# A nanobody against a Phascolarctobacterium acetyltransferase

The target is the exopolysaccharide biosynthesis protein acetyltransferase from Phascolarctobacterium.

Target sequence: MIKLISKHLMRLKNTLYRRIKVFSFKCQYGNQFKAQKFHFREGFHIFIEESGVVQIGKNVFFNNNCSITSRKLVEIGDNCIFGENVKIYDHNHKFKDKNKLIAEQGFISEPVTIGNNCWISTNVTILKGVRIGANTVIGAGVIVYKDIPENSIIINKQDIINLGKDSI

Starting nanobody, numbered sequentially along the chain: QVQLQESGGGLVQAGGSLRLSCAASGRTDSIEFMAWFRQTPGKEREFVAAIHLDVDNTLYADSVKGRLTISRGNAKNTVSLQMNVLKPDDTAVYYCAAGKRFNFGSYDYWGQGTQVTVSS

Co-folded model of the target and the binder:
Amino acid sequence: MIKLISKHLMRLKNTLYRRIKVFSFKCQYGNQFKAQKFHFREGFHIFIEESGVVQIGKNVFFNNNCSITSRKLVEIGDNCIFGENVKIYDHNHKFKDKNKLIAEQGFISEPVTIGNNCWISTNVTILKGVRIGANTVIGAGVIVYKDIPENSIIINKQDIINLGKDSI
Amino acid sequence: QVQLQESGGGLVQAGGSLRLSCAASGRTDSIEFMAWFRQTPGKEREFVAAIHLDVDNTLYADSVKGRLTISRGNAKNTVSLQMNVLKPDDTAVYYCAAGKRFNFGSYDYWGQGTQVTVSS
């Protein structure tokens, strides 16, 4: 009884949280924020600067602490699943002019697109200009800085060097 | 339904300029982006440039940055492609496209195309 009532109250709280936050995004960003029905857990942020645009397809889910920061375009297709702490950026600071502070050098912005039916795992960072093709799985902790063809699986590799007990 | 009409194609010498225009009519509330694509015989259509109709946001293919400029026209739902320092490699049929998303597969409406020919 108590567990069932608590479960219903938690579902209501999550629904209100999402509705209020989506309404806030629409008020803040107007035509720069375009989304079909999607869901997210706590800590979700969207920051749109300059003429940036964020477009989110239908049936998209963001787990805890995901964020999108756009100065150009971030477009997410339908049926995508995001793990916790996924960060999406479509821009970088310029930094190569040694005669200026980095904060004063401006930005390079290039669109990020994610196709339909992608699974982006926990702690993935997606960098400017990346195109991720449909039906793609990106493993936990990956930093994506190159285009990924559709139907791909991206994982981390490790070099394990066993020094042995006698060597230590 | 959205109808797209291109204009401004033609013959030009290398190093010259052309301005293409495209006007959208019909249910234009169903589109967010207008774009230019081009196609040479025997090749697939190539993205050239796109512009968001409501926000001041433009996108370009790497092959055309600095030479081609997309902008909104004077009339509502009209876009232009200013083409400068034209090369023979720019010879193609140029197509206007419109849709709700930037992604190449999301352009639902296409014009008939306008021929651009750049002679050496």

Every structure and outcome here is a computer prediction, and none is a laboratory measurement.

## Across the three binding loops

We begin with E32A, V55H and T58W, and this design is predicted to bind far worse than the starting nanobody, our template. In the template, E32 in CDR1 forms a salt bridge with target K34. In CDR2, V55 nestles against target N31, Q32 and V53, and the backbone of T58 hydrogen-bonds to target K72. The edited nanobody cannot be placed reliably, so we cannot tell which edit does the harm.

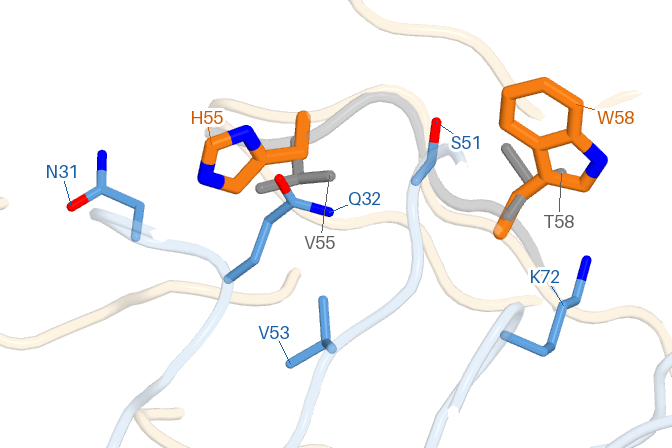
V55H and T58W laid onto the template's pose near target N31, Q32, V53 and K72, with old side chains gray, new ones orange and target residues blue. Each close-up shows one of several predicted models, with close polar atoms joined by dashes; some don't hold up in repeat predictions, and the text doesn't count them.

Next come D54P, N57Q and F102L, which together are far inferior by the score. The template's D54 pairs with target K34, N57 hydrogen-bonds to the backbone of target S51 and K72, and F102 in CDR3 rests against target L73. Proline restricts the backbone, glutamine has a longer reach and leucine lacks the ring. Any of these might explain why no dependable pose emerges.

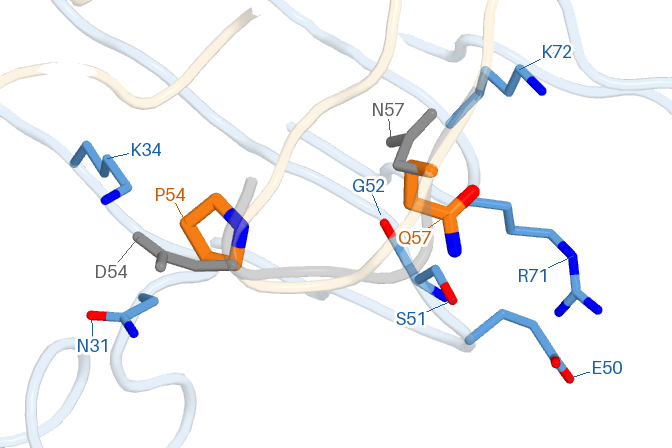
D54P and N57Q laid onto the template's pose near target N31, K34, S51 and K72.

With V55Y, R101K and N103Y, the nanobody is predicted to bind much more weakly. A large ring replaces the compact V55, and lysine replaces an arginine that lies along target E75 and forms a salt bridge with target D78. Binder N103 has no lasting contact to lose. The pose is again uncertain, and we stay with the starting template.

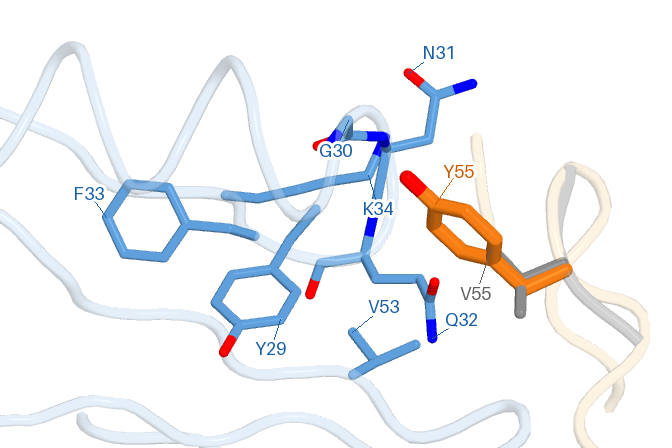
V55Y laid onto the template's pose among target N31, Q32, K34 and V53.

## CDR2 and its neighbors

Now take L59F on its own: it is predicted to bind far better. The leucine at this CDR2 position touches target K72 and P111, and phenylalanine keeps both while also reaching target L73. The broader ring probably covers this nonpolar patch more fully. Elsewhere, binder F33 and H52 engage target Q55, the histidine through a hydrogen bond, and binder F104 meets target P111. This design becomes the template.

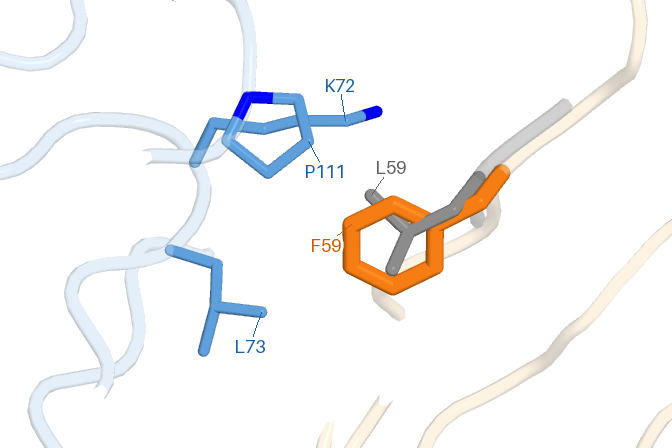
L59F beside target K72, L73 and P111.

The combination D56N, F59L and R101Y scores as far inferior. It takes the ring away from position 59 and removes the charge of R101, which in this template pairs with target D78 and hydrogen-bonds to target N116. It also neutralizes D56, whose backbone bonds to target S51. No trustworthy pose results. The starting nanobody has a pose with leucine at 59, so the other edits probably contribute.

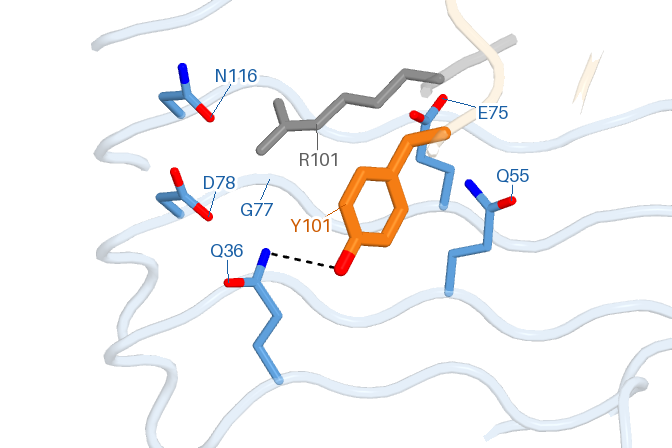
R101Y near target E75, D78 and N116.

D54L alone is predicted to bind about as well as the template. Leucine keeps the aspartate's contact with target N31 but gives up the salt bridge to target K34. Binder F33 also leaves target L73, and binder H52 loses its bond to target Q55. The salt bridge seems dispensable, perhaps because water competes for exposed charges. The template keeps D54.

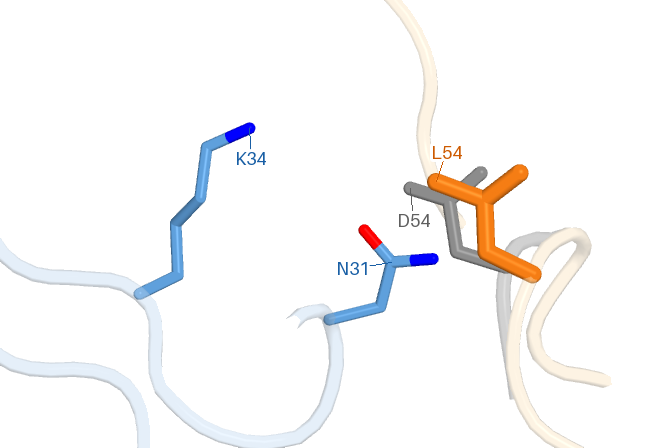
D54L beside target N31 and K34.

When we pair D54P with V55G, the design is predicted to bind far worse. Glycine removes the side chain that sits among target N31, Q32, S51 and V53, and the model finds no convincing arrangement. Since position 54 can do without its charge, we might suspect the missing valine or the altered backbone, with a rigid residue now next to a flexible one.

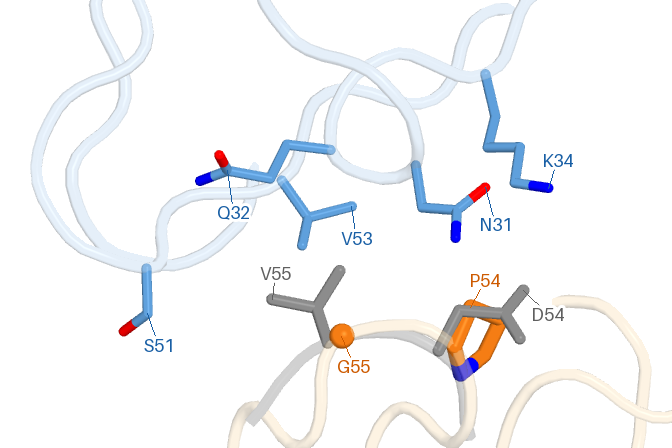
D54P and V55G near target N31, Q32, K34, S51 and V53.

## CDR3 and the CDR2 loop beside it

The single edit R101G is predicted to bind much more weakly. Glycine has no side chain to lie along target E75, pair with target D78 or hydrogen-bond to target N116, and the pose becomes unreliable. Here we can pin the loss on one position. It may come from the missing contacts, from a looser CDR3, or from both.

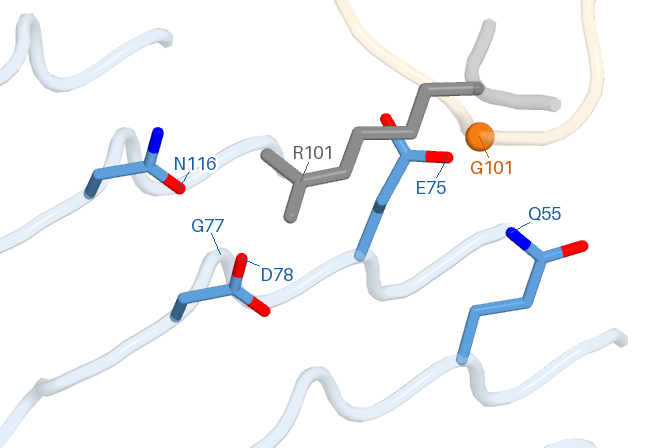
R101G laid onto the template's pose near target E75, D78 and N116.

Back in CDR2, D54Q with V55S is far inferior by the score. Glutamine loses the salt bridge to target K34, though it stays against target N31 and adds a hydrogen bond there. Serine merely grazes target V53, where valine meets a whole cluster of residues. Binder D56 also lets go of target S51, and binder F104 of target P111. The small, polar serine is the likelier cause, although it is not tested alone.

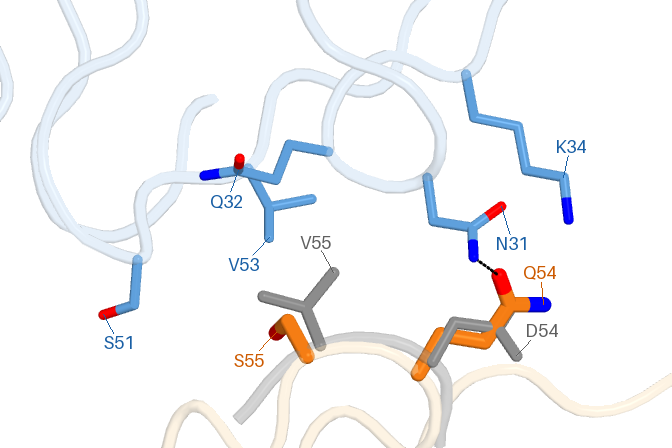
D54Q and V55S near target N31, Q32, K34, S51 and V53.

H52L, R101K and F102R give a design predicted to bind far worse. The template's H52 touches target V53 and hydrogen-bonds to target Q55, a bond that leucine's side chain cannot make. Lysine keeps the charge at 101 but lacks arginine's flat, forked tip. At 102, a charge replaces a ring lying against the nonpolar target L73 and P111. With no reliable pose, we cannot separate these effects.

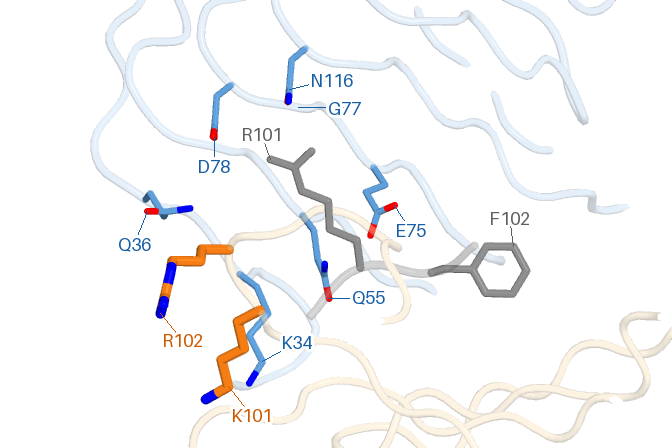
R101K and F102R laid onto the template's pose near target Q55, E75, D78 and N116.

Further along CDR3, F104G leaves the score essentially unchanged. The phenylalanine touches target P111 and R131, while glycine makes no persistent contact. Binder N57 now leans on target S51 and the backbone of binder N103 bonds to target E75, though binder D56 loses its bond to target S51. These shifts may compensate, or the ring may simply contribute little. The template retains F104.

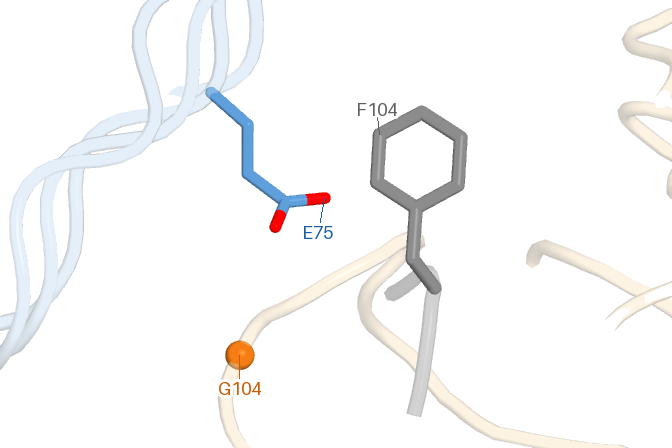
F104G, with the old binder laid onto the new pose and target E75 drawn.

## The patch around target K72, L73 and P111

Shrinking position 59 with F59V is predicted to weaken binding greatly. Valine reaches only target P111 and leaves target K72 and L73 behind. Binder F33, H52 and F104 also lose their respective contacts with target L73, Q55 and P111. Both leucine and valine fall well short of phenylalanine, which suggests that this patch needs reach and breadth as well as hydrophobicity.

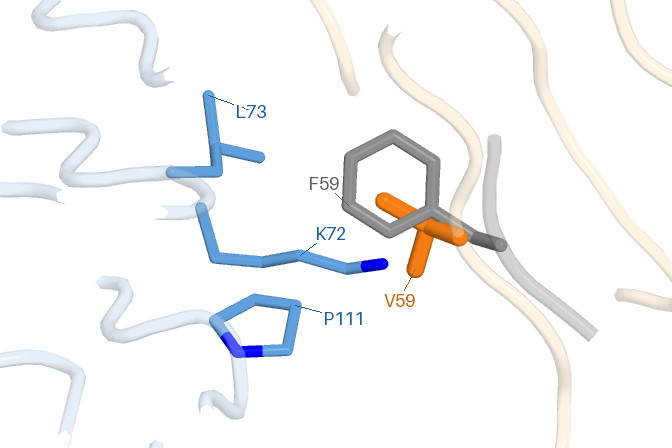
F59V beside target K72, L73 and P111.

N57T together with F102A comes out far inferior by the score. Threonine is shorter than asparagine and may not reach the backbone of target S51 and K72. Alanine strips away the ring that covers target L73 and P111. Both explanations are plausible, but the complex is too uncertain to let us choose.

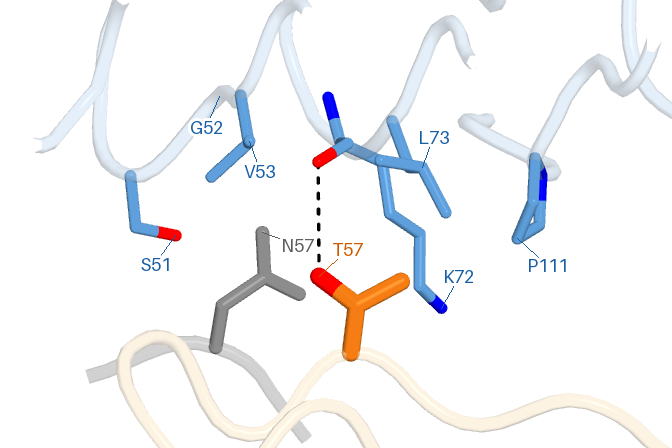
N57T near target S51, K72, L73 and P111.

## Facing target K34 and E75

Now consider E32Y, D54L and R101W, which are predicted to bind more tightly. Tyrosine trades the glutamate's salt bridge for packing against target K34 and Q55, while leucine stays with target N31. Tryptophan gives up the arginine's bonds to target D78 and N116 and spreads over target Q55, I56, G57 and E75. Binder F33 and H52 lose their links to target Q55, and binder F104 leaves target P111.

The added aromatic surface may outweigh the lost salt bridges, though neither ring is tested alone. We carry all three edits into the template.

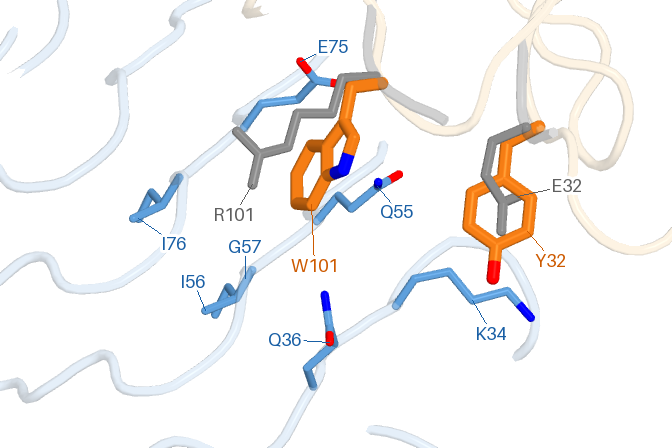
E32Y and R101W near target K34, Q55, I56, G57 and E75.

From there, W101R with D108A is superior by the score. The restored arginine again lies along target E75, pairs with target D78 and bonds to target N116. Binder H52 regains its bond to target Q55, while binder Y32 moves off that residue. Position 108 in CDR3 has no regular target contact as either aspartate or alanine, so contacts do not explain any part it plays.

Both edits make the nanobody more positive, which may suit the acidic target E75 and D78, but neither can take the credit alone. This is our new template.

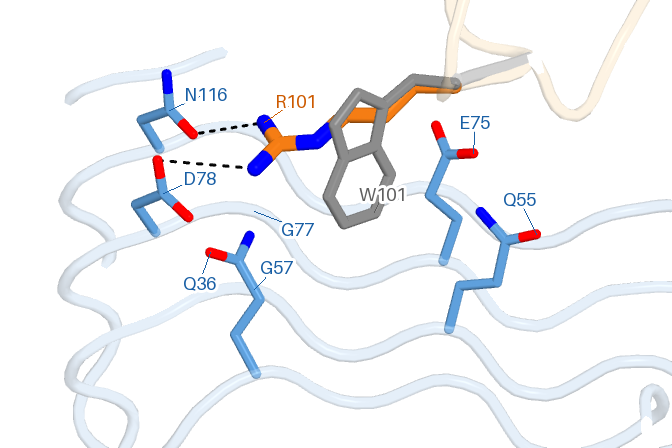
W101R near target Q55, E75, D78 and N116.

## The aromatic pair and CDR2's polar contacts

F59Y and F102Y add only a hydroxyl to each ring, yet the design is predicted to bind far worse. In the template, both phenylalanines lie against target L73 and P111. A hydroxyl needs room and a hydrogen-bond partner, and at least one of these sites may not provide them. The modelled pose is too doubtful to say which.

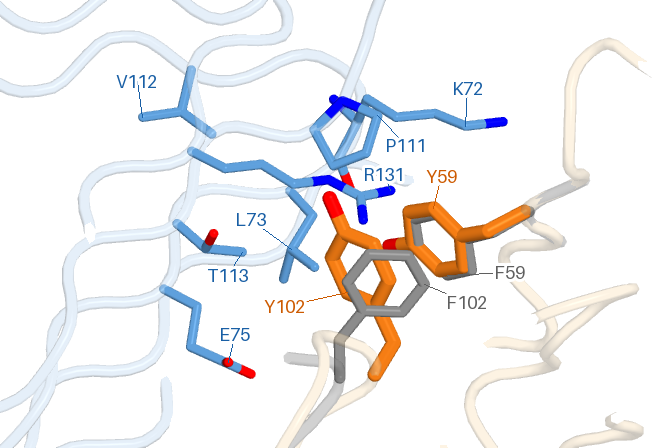
F59Y and F102Y laid onto the template's pose near target K72, L73, E75 and P111.

For H52R with F102W, the prediction is much weaker binding. Both side chains grow, one where histidine meets target V53 and Q55, the other where phenylalanine meets target L73 and P111. Crowding could be the reason, and it might also disturb the backbone bond from binder position 102 to target E75. No credible pose is available to check this.

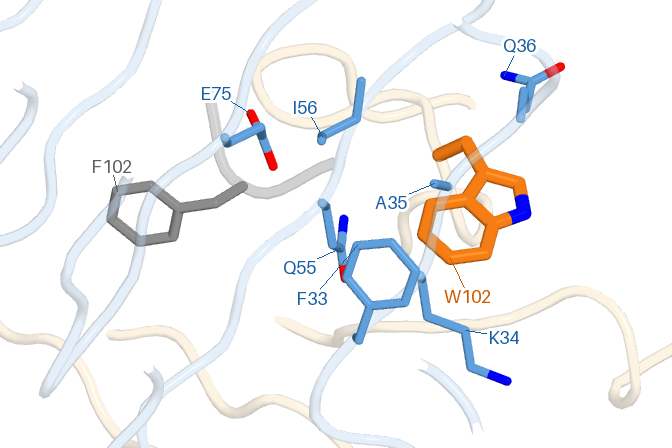
F102W laid onto the template's pose near target K34, Q55 and E75.

The edits N57R, T58N and K100R are far inferior by the score. Arginine at 57 bonds to the backbone of target R71 and leans on target K72, giving up the asparagine's bonds to the backbone of target S51 and K72. Position 58 loses its backbone bond to target K72 and only brushes it, and binder V55 slips off target S51. Position 100 in CDR3 keeps its backbone bond to target Q55, so the trouble probably lies in CDR2.

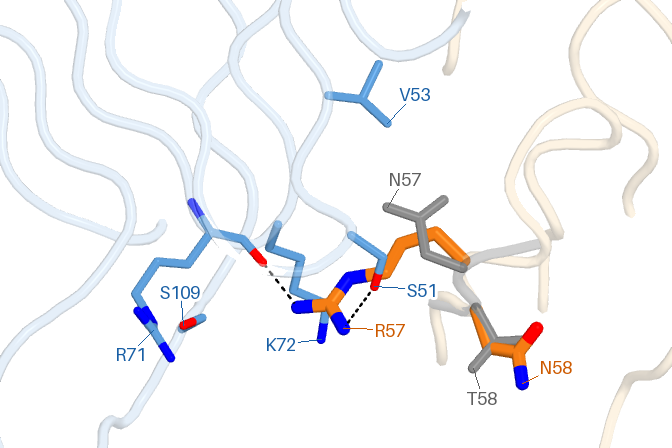
N57R and T58N near target S51, R71 and K72.

## What this target wants

The best design overall is the template reached with W101R and D108A. It differs from the start by E32Y, D54L, L59F and D108A, has a confidently modelled interface, and is predicted to bind far better.

Final sequence: QVQLQESGGGLVQAGGSLRLSCAASGRTDSIYFMAWFRQTPGKEREFVAAIHLLVDNTFYADSVKGRLTISRGNAKNTVSLQMNVLKPDDTAVYYCAAGKRFNFGSYAYWGQGTQVTVSS

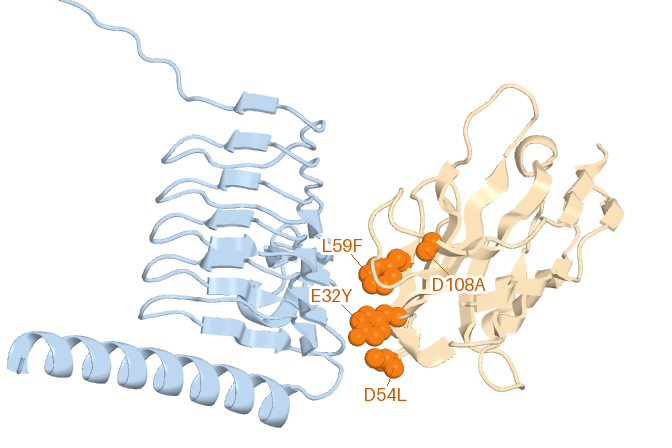
The whole final complex, with the target pale blue, the binder pale orange and side chains that differ from the start as orange spheres.

The predictions favor covering target K72, L73 and P111 with nonpolar rings. Phenylalanine at binder position 59 has the clearest support, with binder F33 and F102 sharing target L73. At binder position 101 they favor a substantial side chain along target E75. Arginine also reaches target D78 and N116, tryptophan is accommodated in one combination, and glycine is costly.

In CDR2, they favor keeping H52 for target V53 and Q55, the compact V55 beside target N31 and Q32, and N57 and T58 for hydrogen bonds around target S51 and K72. That evidence, like the evidence for F102, comes from combined edits. The final model also has backbone bonds from CDR3 to target Q55 and E75, and a salt bridge from framework K65 to target E110, whose worth is untested.

Salt bridges to target K34 appear optional, with tyrosine and leucine serving at binder positions 32 and 54, and the ring at 104 seems expendable. What the predictions discourage is shrinking position 59, stripping position 101, turning both F59 and F102 into tyrosine, or reshaping the CDR2 residues that fit closely against the target.